Designing a minibinder against translation initiation factor IF-3

The target was translation initiation factor IF-3 from a Clostridiales bacterium.

Target sequence: MNDQIKVKKLKVIDENGEQLGVMDTEKAQEIADSKGLDLVLVSPDMTNPVGRIMDYGKMAFERAKKQKESKKNSKMAETKEIRLSANIATHDMNFKVKNAREFLNKGNRVKVTMRFRGREIVKTDMGKEVLVKFAEELEEIADVSKQPSLEGKSMYMILSKKK

Starting binder: SDDDDDDEVEIFIWFRRGIPRVNVFGGIDDEEEMRRAFRSSLEFLEWLIEEAEERGNYERAARLRRLMAQLREIMEQALEEVRRRAEQ

Predicted structure:
């Protein structure tokens, strides 16, 4: 049974993503050399070996750059608080959404808090609807990392920037 | 997503004008993934060495054996670093 690579050949993909077929490594190397490029094998799958013809230096540079940019995104962003009332007027709502957008674009988390005074505790359904609408206005740039929840006389949610 | 692919170990075996080279990216946080990736790459180098010897290209086989030794040294250093970080 030939469950190992029974022929020392690999599928070759050229610099444009085009398949050149299956060939031995020496032939693949000749093609790469004729183009002034490299033959690259990435974490080989011995059952289906694949060789890519490309500029290794350029690929490695772009990969290292991408990895650095991913690590640059902080795990610990500062949290900014924005406070609302359950009966907030539309223009005040829009202003606070604008502020939240600015905080999110700077990489901060945004805690949106609503406090109920005295008898306002019976307005919790209305307050939740306001928080949901607030989150919807920022849906294109933010996820709700903590859903609206009532804690004592306050309801809050946390918004985090989308990737 | 932002929490999975960036930490994966990748080992590139590559050739310029027939001269083999190796580079390792990512992955120093997970000992088991690292061991698996190195094992797969060492097996592939053995496969290439067999090809070179079968064709009588002993110069190529010798270059690949030196690369295998280099990869083993890289692996040992990476495993020590993973263990050192785990002790923090």
């Amino acid at each position: 049974m030939n469950d190992q690579i029974k022929v020392k050949k690999l599928k070759v993909i050229d610099e444009n993503g085009e398949q050149l077929g299956v060939m031995d490594t020496e032939k693949a190397q000749e093609i790469a050399d004729s183009k002034g490029l490299d033959l690259v094998l990435v974490s080989p799958d011995m059952t289906n070996p694949v060789g890519r013809i490309m500029d290794y230096g350029k690929m490695a540079f772009e990969r290292a750059k991408k990895q650095k940019e991913s690590k640059k995104n902080s795990k610990m962003a500062e949290t900014k608080e924005i406070r609302l009332s359950a009966n907030i007027a539309t223009h005040d709502m829009n202003f606070k959404v604008k502020n939240a957008r600015e905080f999110l674009n700077k990489g901060n988390r945004v805690k949106v808090t609503m406090r109920f005074r005295g008898r306002e505790i019976v307005k919790t359904d209305m307050g939740k609807e306001v928080l949901v609408k607030f989150a919807e206005e920022l849906e294109e740039i933010a996820d709700v990392s903590k859903q609206p929840s009532l804690e004592g006389k306050s309801m809050y949610m946390i918004l985090s920037k989308k990737k | 997503s932002d929490d999975d692919d960036d930490d994966e170990v990748e080992i590139f075996i590559w050739f310029r004008r027939g001269i083999p080279r190796v580079n390792v990216f990512g992955g120093i946080d997970d000992e088991e993934e690292m061991r698996r990736a190195f094992r797969s790459s060492l097996e592939f180098l053995e496969w290439l060495i067999e090809e070179a010897e079968e064709r009588g290209n002993y110069e190529r086989a010798a270059r690949l054996r030196r690369l295998m030794a280099q990869l083993r040294e890289i692996m040992e250093q990476a495993l020590e670093e993973v263990r050192r970080r785990a002790e923090q």

Nothing here was tested at the bench: all structures and all changes in binding are computed predictions.

We began with the replacement R16Y. Arg16, on the binder's first strand, lay against the target's Asp38 and formed a salt bridge with it. This mutant was predicted to bind much worse. Tyrosine only grazed Asp38, the binder shifted, and its Glu51 no longer packed against the target's Thr25. A neutral ring cannot supply arginine's charge, which probably mattered here. The starting design remained the baseline, the best design so far.

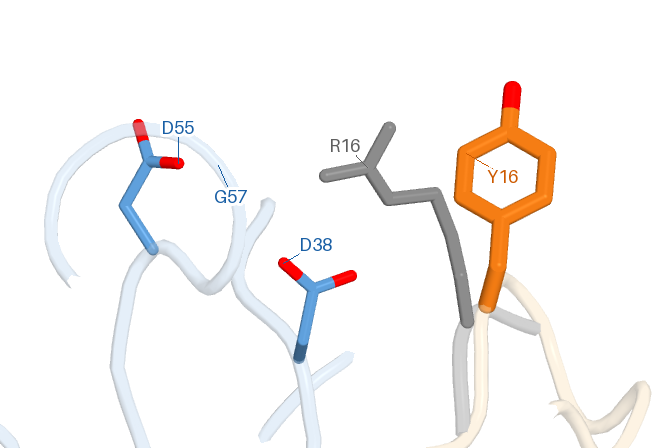
R16Y near the target's Asp38, Asp55 and Gly57, with the old side chain gray, the new one orange and target residues blue. These views use one predicted model apiece and draw its polar contacts as dashes; only those that persist from model to model count as bonds in the text.

Next came F12T+N23L. The binder's Phe12, on the first strand, rested on the target's Val42, Tyr56, Met59 and Arg63, while Asn23, on the second, packed against Tyr56 and hydrogen-bonded to it. The result was a large predicted loss, with no reliable placement of the binder. Threonine covers far less surface than phenylalanine, and leucine's side chain cannot hydrogen-bond, so either could have been responsible.

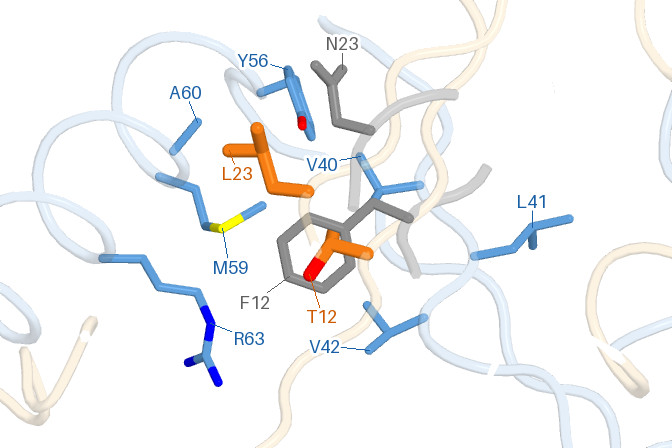
F12T+N23L laid onto the earlier pose, near the target's Val42, Tyr56, Met59 and Arg63.

In E10R+F15Y, both replacements lay on the first strand. Glu10 had formed a salt bridge with the target's Arg63, and Phe15 had packed on the target's Leu39 and paired with its backbone. The mutant was predicted to bind worse. Tyr15 kept its hold on Leu39 and also reached the target's Gln29, but Arg10 put a positive charge beside Arg63. Repulsion was a plausible cause, though the tyrosine may have contributed.

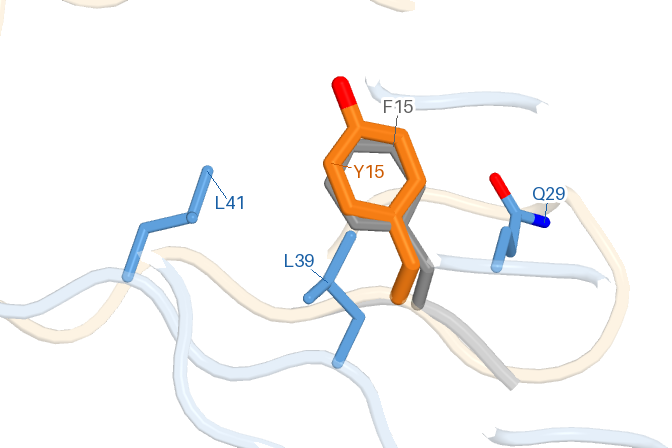
F15Y with the target's Gln29, Leu39 and Leu41.

D6V+E10M removed two acidic side chains from the binder. Asp6, in the N-terminal loop, had a backbone hydrogen bond to the target's Gln67, and Glu10 had its salt bridge to Arg63. The pair was predicted to stabilize the complex and became the baseline. Val6 made no lasting contact, while Met10 packed on Arg63, whose long side chain offers some nonpolar surface. The binder's Ser40 and Phe44 also gained contacts with the target's Pro44 and Asp45, respectively. The salt bridge seemed dispensable, but neither replacement could be credited alone.

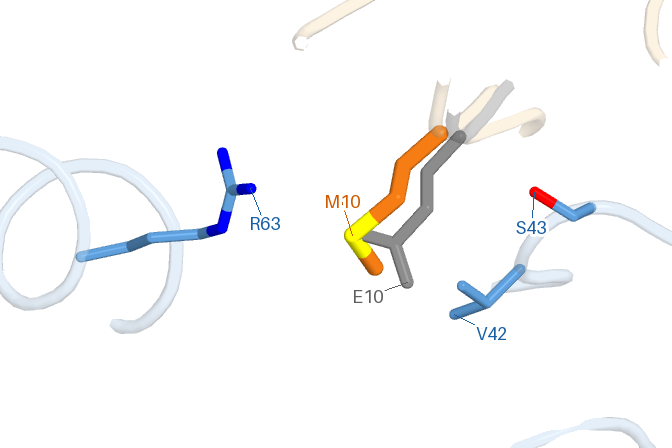
E10M near the target's Val42, Ser43 and Arg63, with the old binder laid onto the new pose.

We then turned to W14Y. Trp14, on the binder's first strand, spanned the target's Asp38, Val40 and Tyr56. Predicted binding fell sharply, and the baseline stood. Tyrosine retained Val40 and Tyr56 but missed Asp38, and the binder's Asn23, Phe44 and Glu51 each gave up a contact. These changes did not establish why the effect was so large.

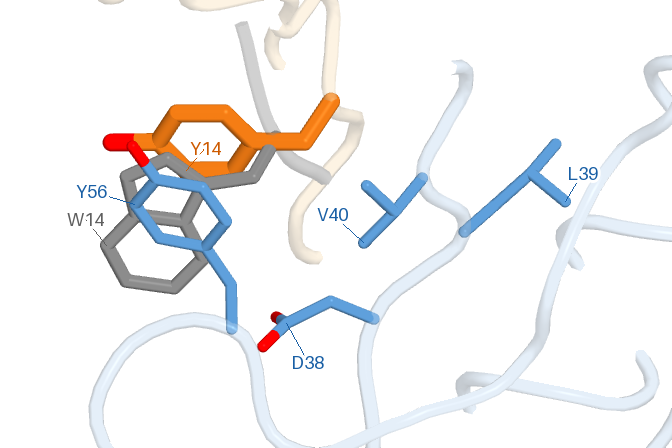
W14Y with the target's Asp38, Leu39, Val40 and Tyr56.

M10Q replaced the methionine lying against the target's Arg63. Predicted binding was essentially unchanged, so Met10 stayed. Glutamine hydrogen-bonded to Arg63, while the binder's Ile13 and Phe15 lost their packing on the target's Leu41. Position 10 apparently accepted a long, uncharged side chain, whether polar or nonpolar.

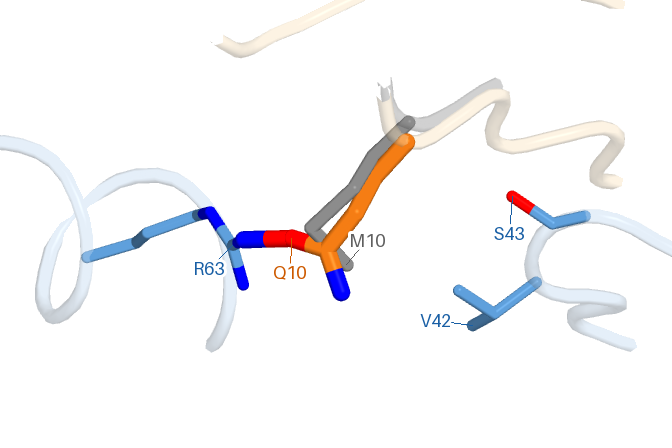
M10Q beside the target's Val42, Ser43 and Arg63.

With F15L we returned to the binder's Phe15, which in this baseline touched the target's Leu39 and Leu41 and paired with the backbone of Leu39. This single replacement was predicted to destabilize the complex severely. No trustworthy pose emerged. Leucine is also hydrophobic, so the site probably needed the size or flat shape of an aromatic ring.

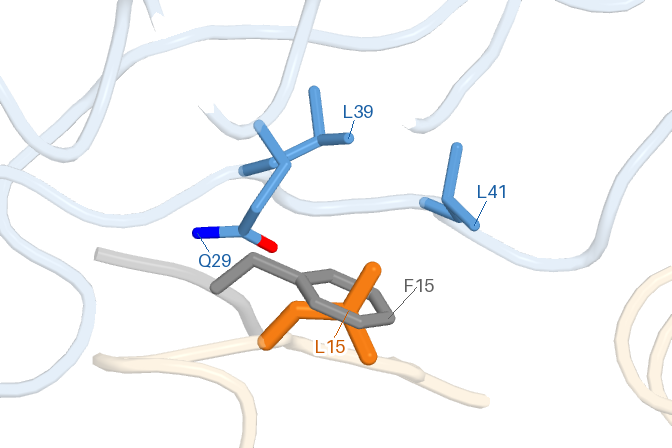
F15L among the target's Gln29, Leu39 and Leu41.

L48F+R85F put a phenylalanine on each binder helix. Leu48, on the first, only brushed the target's Thr25, and Arg85, on the second, had no consistent partner. A large predicted loss followed. Phe48 packed on the target's Thr25 and Leu41, and Phe85 grazed its Thr79, but the binder moved and its Ile13 and Phe44 lost contacts. The added bulk may have displaced a better arrangement, though the two replacements were not separated.

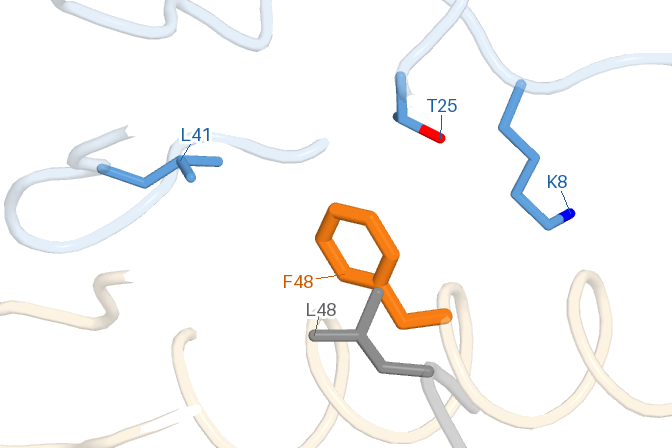
L48F near the target's Lys8, Thr25 and Leu41.

The mutant F15I+Q77R changed Phe15, with its contacts to the target's Leu39 and Leu41, and Gln77, a second-helix residue with no steady role at the interface. It was predicted to bind far worse. Ile15 kept the backbone pairing and met the target's Gln29 but no longer packed on either leucine, while Arg77 found no partner. This fitted a need for a ring at position 15, although Q77R could not be excluded as a cause.

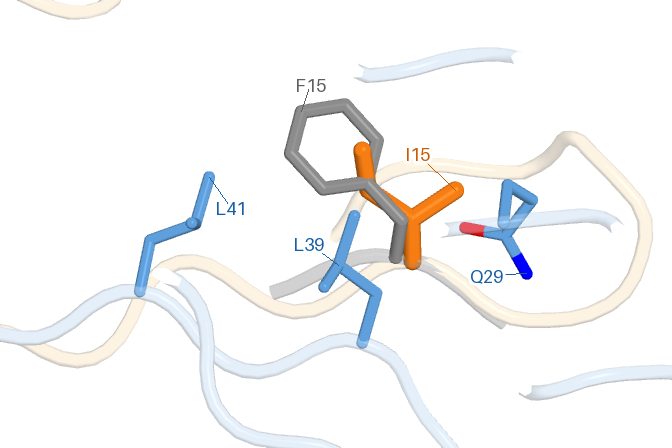
F15I with the target's Gln29, Leu39 and Leu41.

D5E+I11L combined two conservative replacements. Asp5, in the binder's N-terminal loop, had no regular contact, whereas Ile11, on the first strand, was hydrogen-bonded through its backbone to the target's Ser43. The predicted loss was large, and the binder could not be placed with confidence. Isoleucine branches close to the backbone and favors strands more than leucine does, so the pairing may have suffered, but I11L was never tried alone.

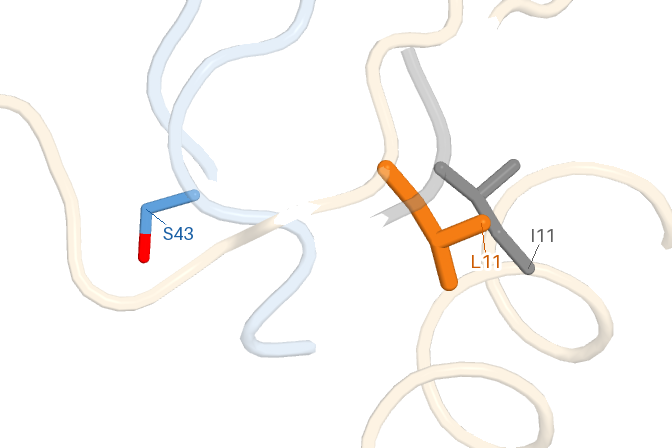
I11L next to the target's Ser43.

W14T put a small residue in place of the tryptophan covering the target's Asp38, Val40 and Tyr56. Predicted binding hardly moved, and the baseline kept Trp14. Like tyrosine, threonine touched Val40 and Tyr56 and missed Asp38, so losing Asp38 could not by itself explain the W14Y result. Threonine's preference for strands may have helped, as may new contacts elsewhere, including a salt bridge from the binder's Arg60 to the target's Glu26.

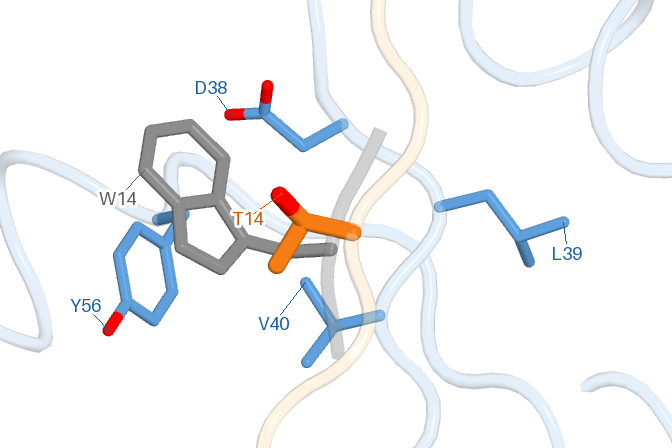
W14T with the target's Asp38, Leu39, Val40 and Tyr56.

In D7Y+F12R, the binder's Asp7 was a loop residue without a stable contact, and Phe12 sat on the target's Val42, Tyr56 and Met59. The mutant was predicted to destabilize the complex greatly and yielded no dependable pose. A charge would be poorly suited to that largely nonpolar patch. As with threonine earlier, losing the ring was the likely problem, but again a second replacement clouded the reading.

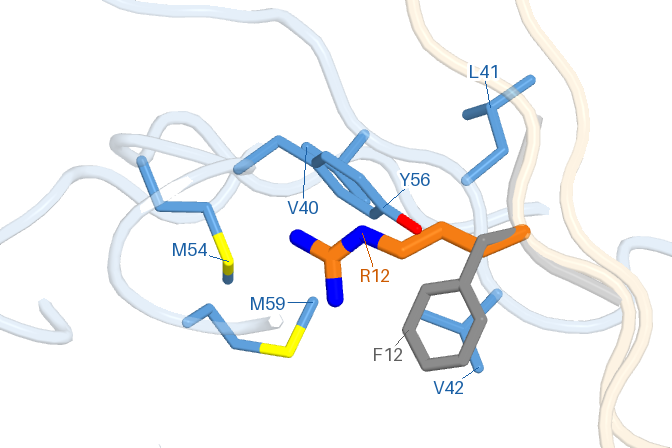
F12R laid onto the earlier pose, near the target's Val40, Val42, Tyr56 and Met59.

F15L+N57H altered Phe15, packed on the target's Leu39 and Leu41, along with Asn57, a binder loop residue that just reached the target's Glu26. Here the prediction was for much worse binding, with the pose unresolved. F15L alone had done the same, so it was probably sufficient, and histidine offered no visible rescue.

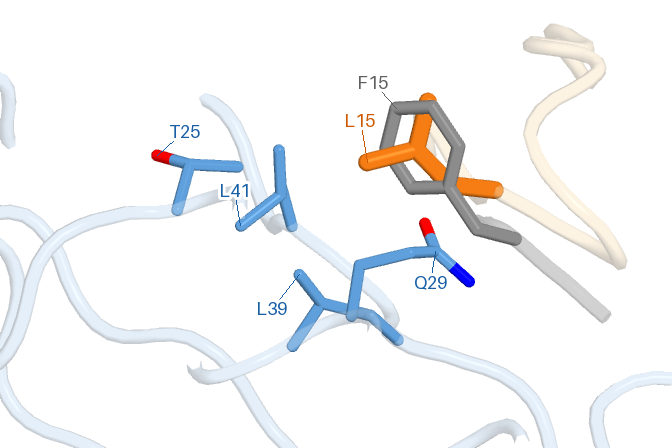
F15L near the target's Thr25, Gln29, Leu39 and Leu41.

D7N swapped an acid for its neutral amide in the binder's N-terminal loop, where Asp7 had no steady contact. It brought a predicted gain and became the baseline. Asn7 had no steady contact either, but the pose shifted. The binder's Ser41 took over from Ser40 in hydrogen-bonding to the backbone of the target's Pro44, while Ile13 and Asn23 lost packing on the target's Leu41 and Tyr56, respectively. Trimming the charge of this very acidic loop may have helped indirectly; the contacts gave no clear explanation.

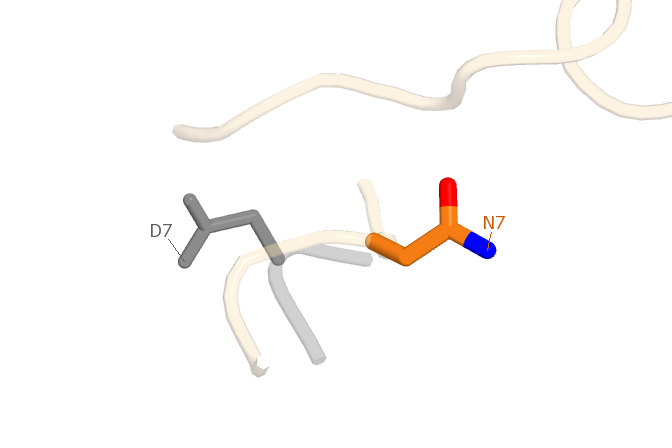
D7N with the old binder laid onto the new pose, and no target residue close enough to be drawn.

On that baseline came D3E+W14Y. Asp3, in the same loop, lightly touched the target's Ser70, and Trp14 still covered its Asp38, Val40 and Tyr56. There was no appreciable change in predicted binding, so neither replacement was kept. Tyr14 again missed Asp38, while Glu3 formed a salt bridge with the target's Lys163, and the binder's Asp29 and Glu33 picked up contacts. These additions, or the different baseline, may have offset the earlier cost of W14Y.

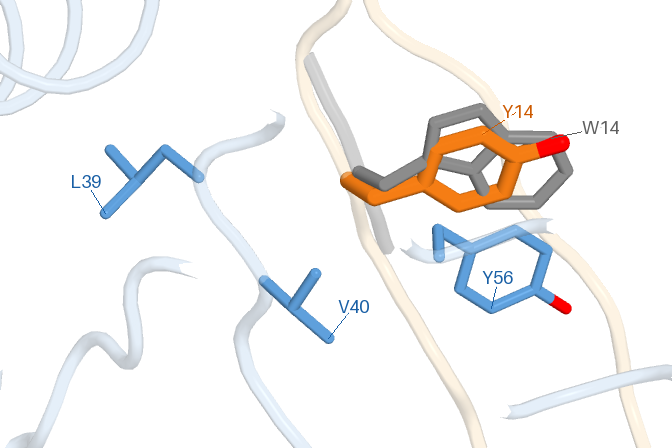
W14Y near the target's Leu39, Val40 and Tyr56, with the old binder laid onto the new pose.

R16W+G18N changed Arg16, the binder's salt-bridge partner for the target's Asp38, and Gly18, a loop residue skimming the target's Gln29. The outcome was a steep predicted loss with no credible pose. As in R16Y, an aromatic ring had displaced the positive charge, which likely hurt, though losing glycine's flexibility could also have strained the loop.

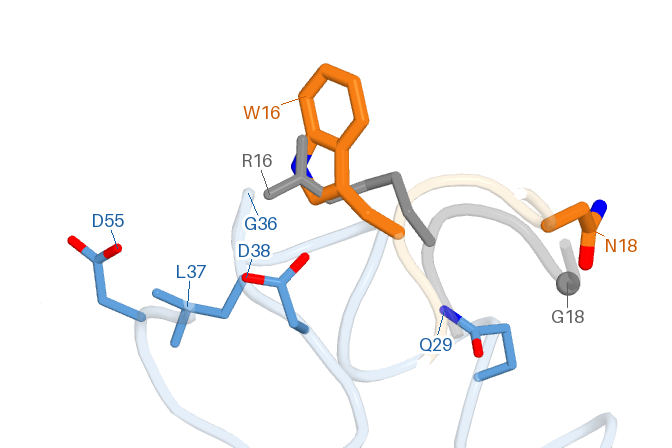
R16W+G18N near the target's Gln29, Gly36, Leu37, Asp38 and Asp55.

The best design overall carried D6V+D7N+E10M and was predicted to bind far better than the starting one.

Final binder: SDDDDVNEVMIFIWFRRGIPRVNVFGGIDDEEEMRRAFRSSLEFLEWLIEEAEERGNYERAARLRRLMAQLREIMEQALEEVRRRAEQ

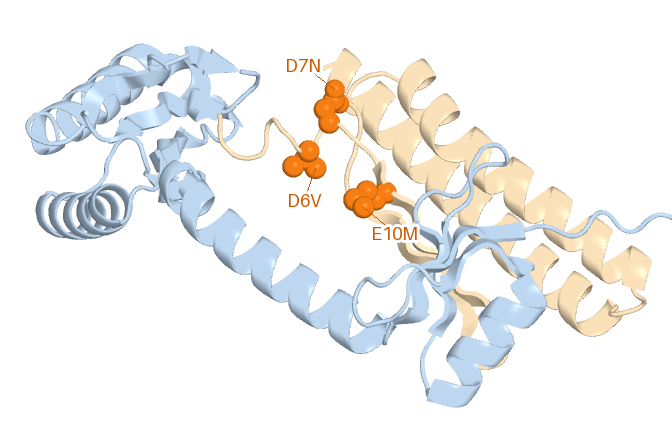
The whole final complex, with the target pale blue, the binder pale orange and side chains that differ from the start as orange spheres.

For this target, the predictions favored a binder strand that paired with the target's own, with binder Ile11, Ile13 and Phe15 hydrogen-bonded to the backbone of target Ser43, Leu41 and Leu39. They favored phenylalanine at binder position 12, over the target's Val42, Tyr56 and Met59, phenylalanine at 15, against its Leu39 and Leu41, and arginine at 16, facing its Asp38. Position 14 needed less bulk than it had, since threonine matched tryptophan, though tyrosine was unreliable. Beside the strand, the binder's Asn23 hydrogen-bonded to the target's Tyr56, and Phe44 and Trp47 on the first helix covered the target around Pro44 and Lys8, respectively, although those two were never varied.

Toward the binder's N-terminus, the predictions favored neutral residues: valine at 6, asparagine at 7, and methionine or glutamine at 10. They argued most directly against leucine at 15 and tyrosine at 16. On the weaker evidence of paired replacements, they also discouraged a small or charged residue at 12, isoleucine at 15, tryptophan at 16, leucine at 11, extra bulk at 48, and a positive charge at 10 beside the target's Arg63.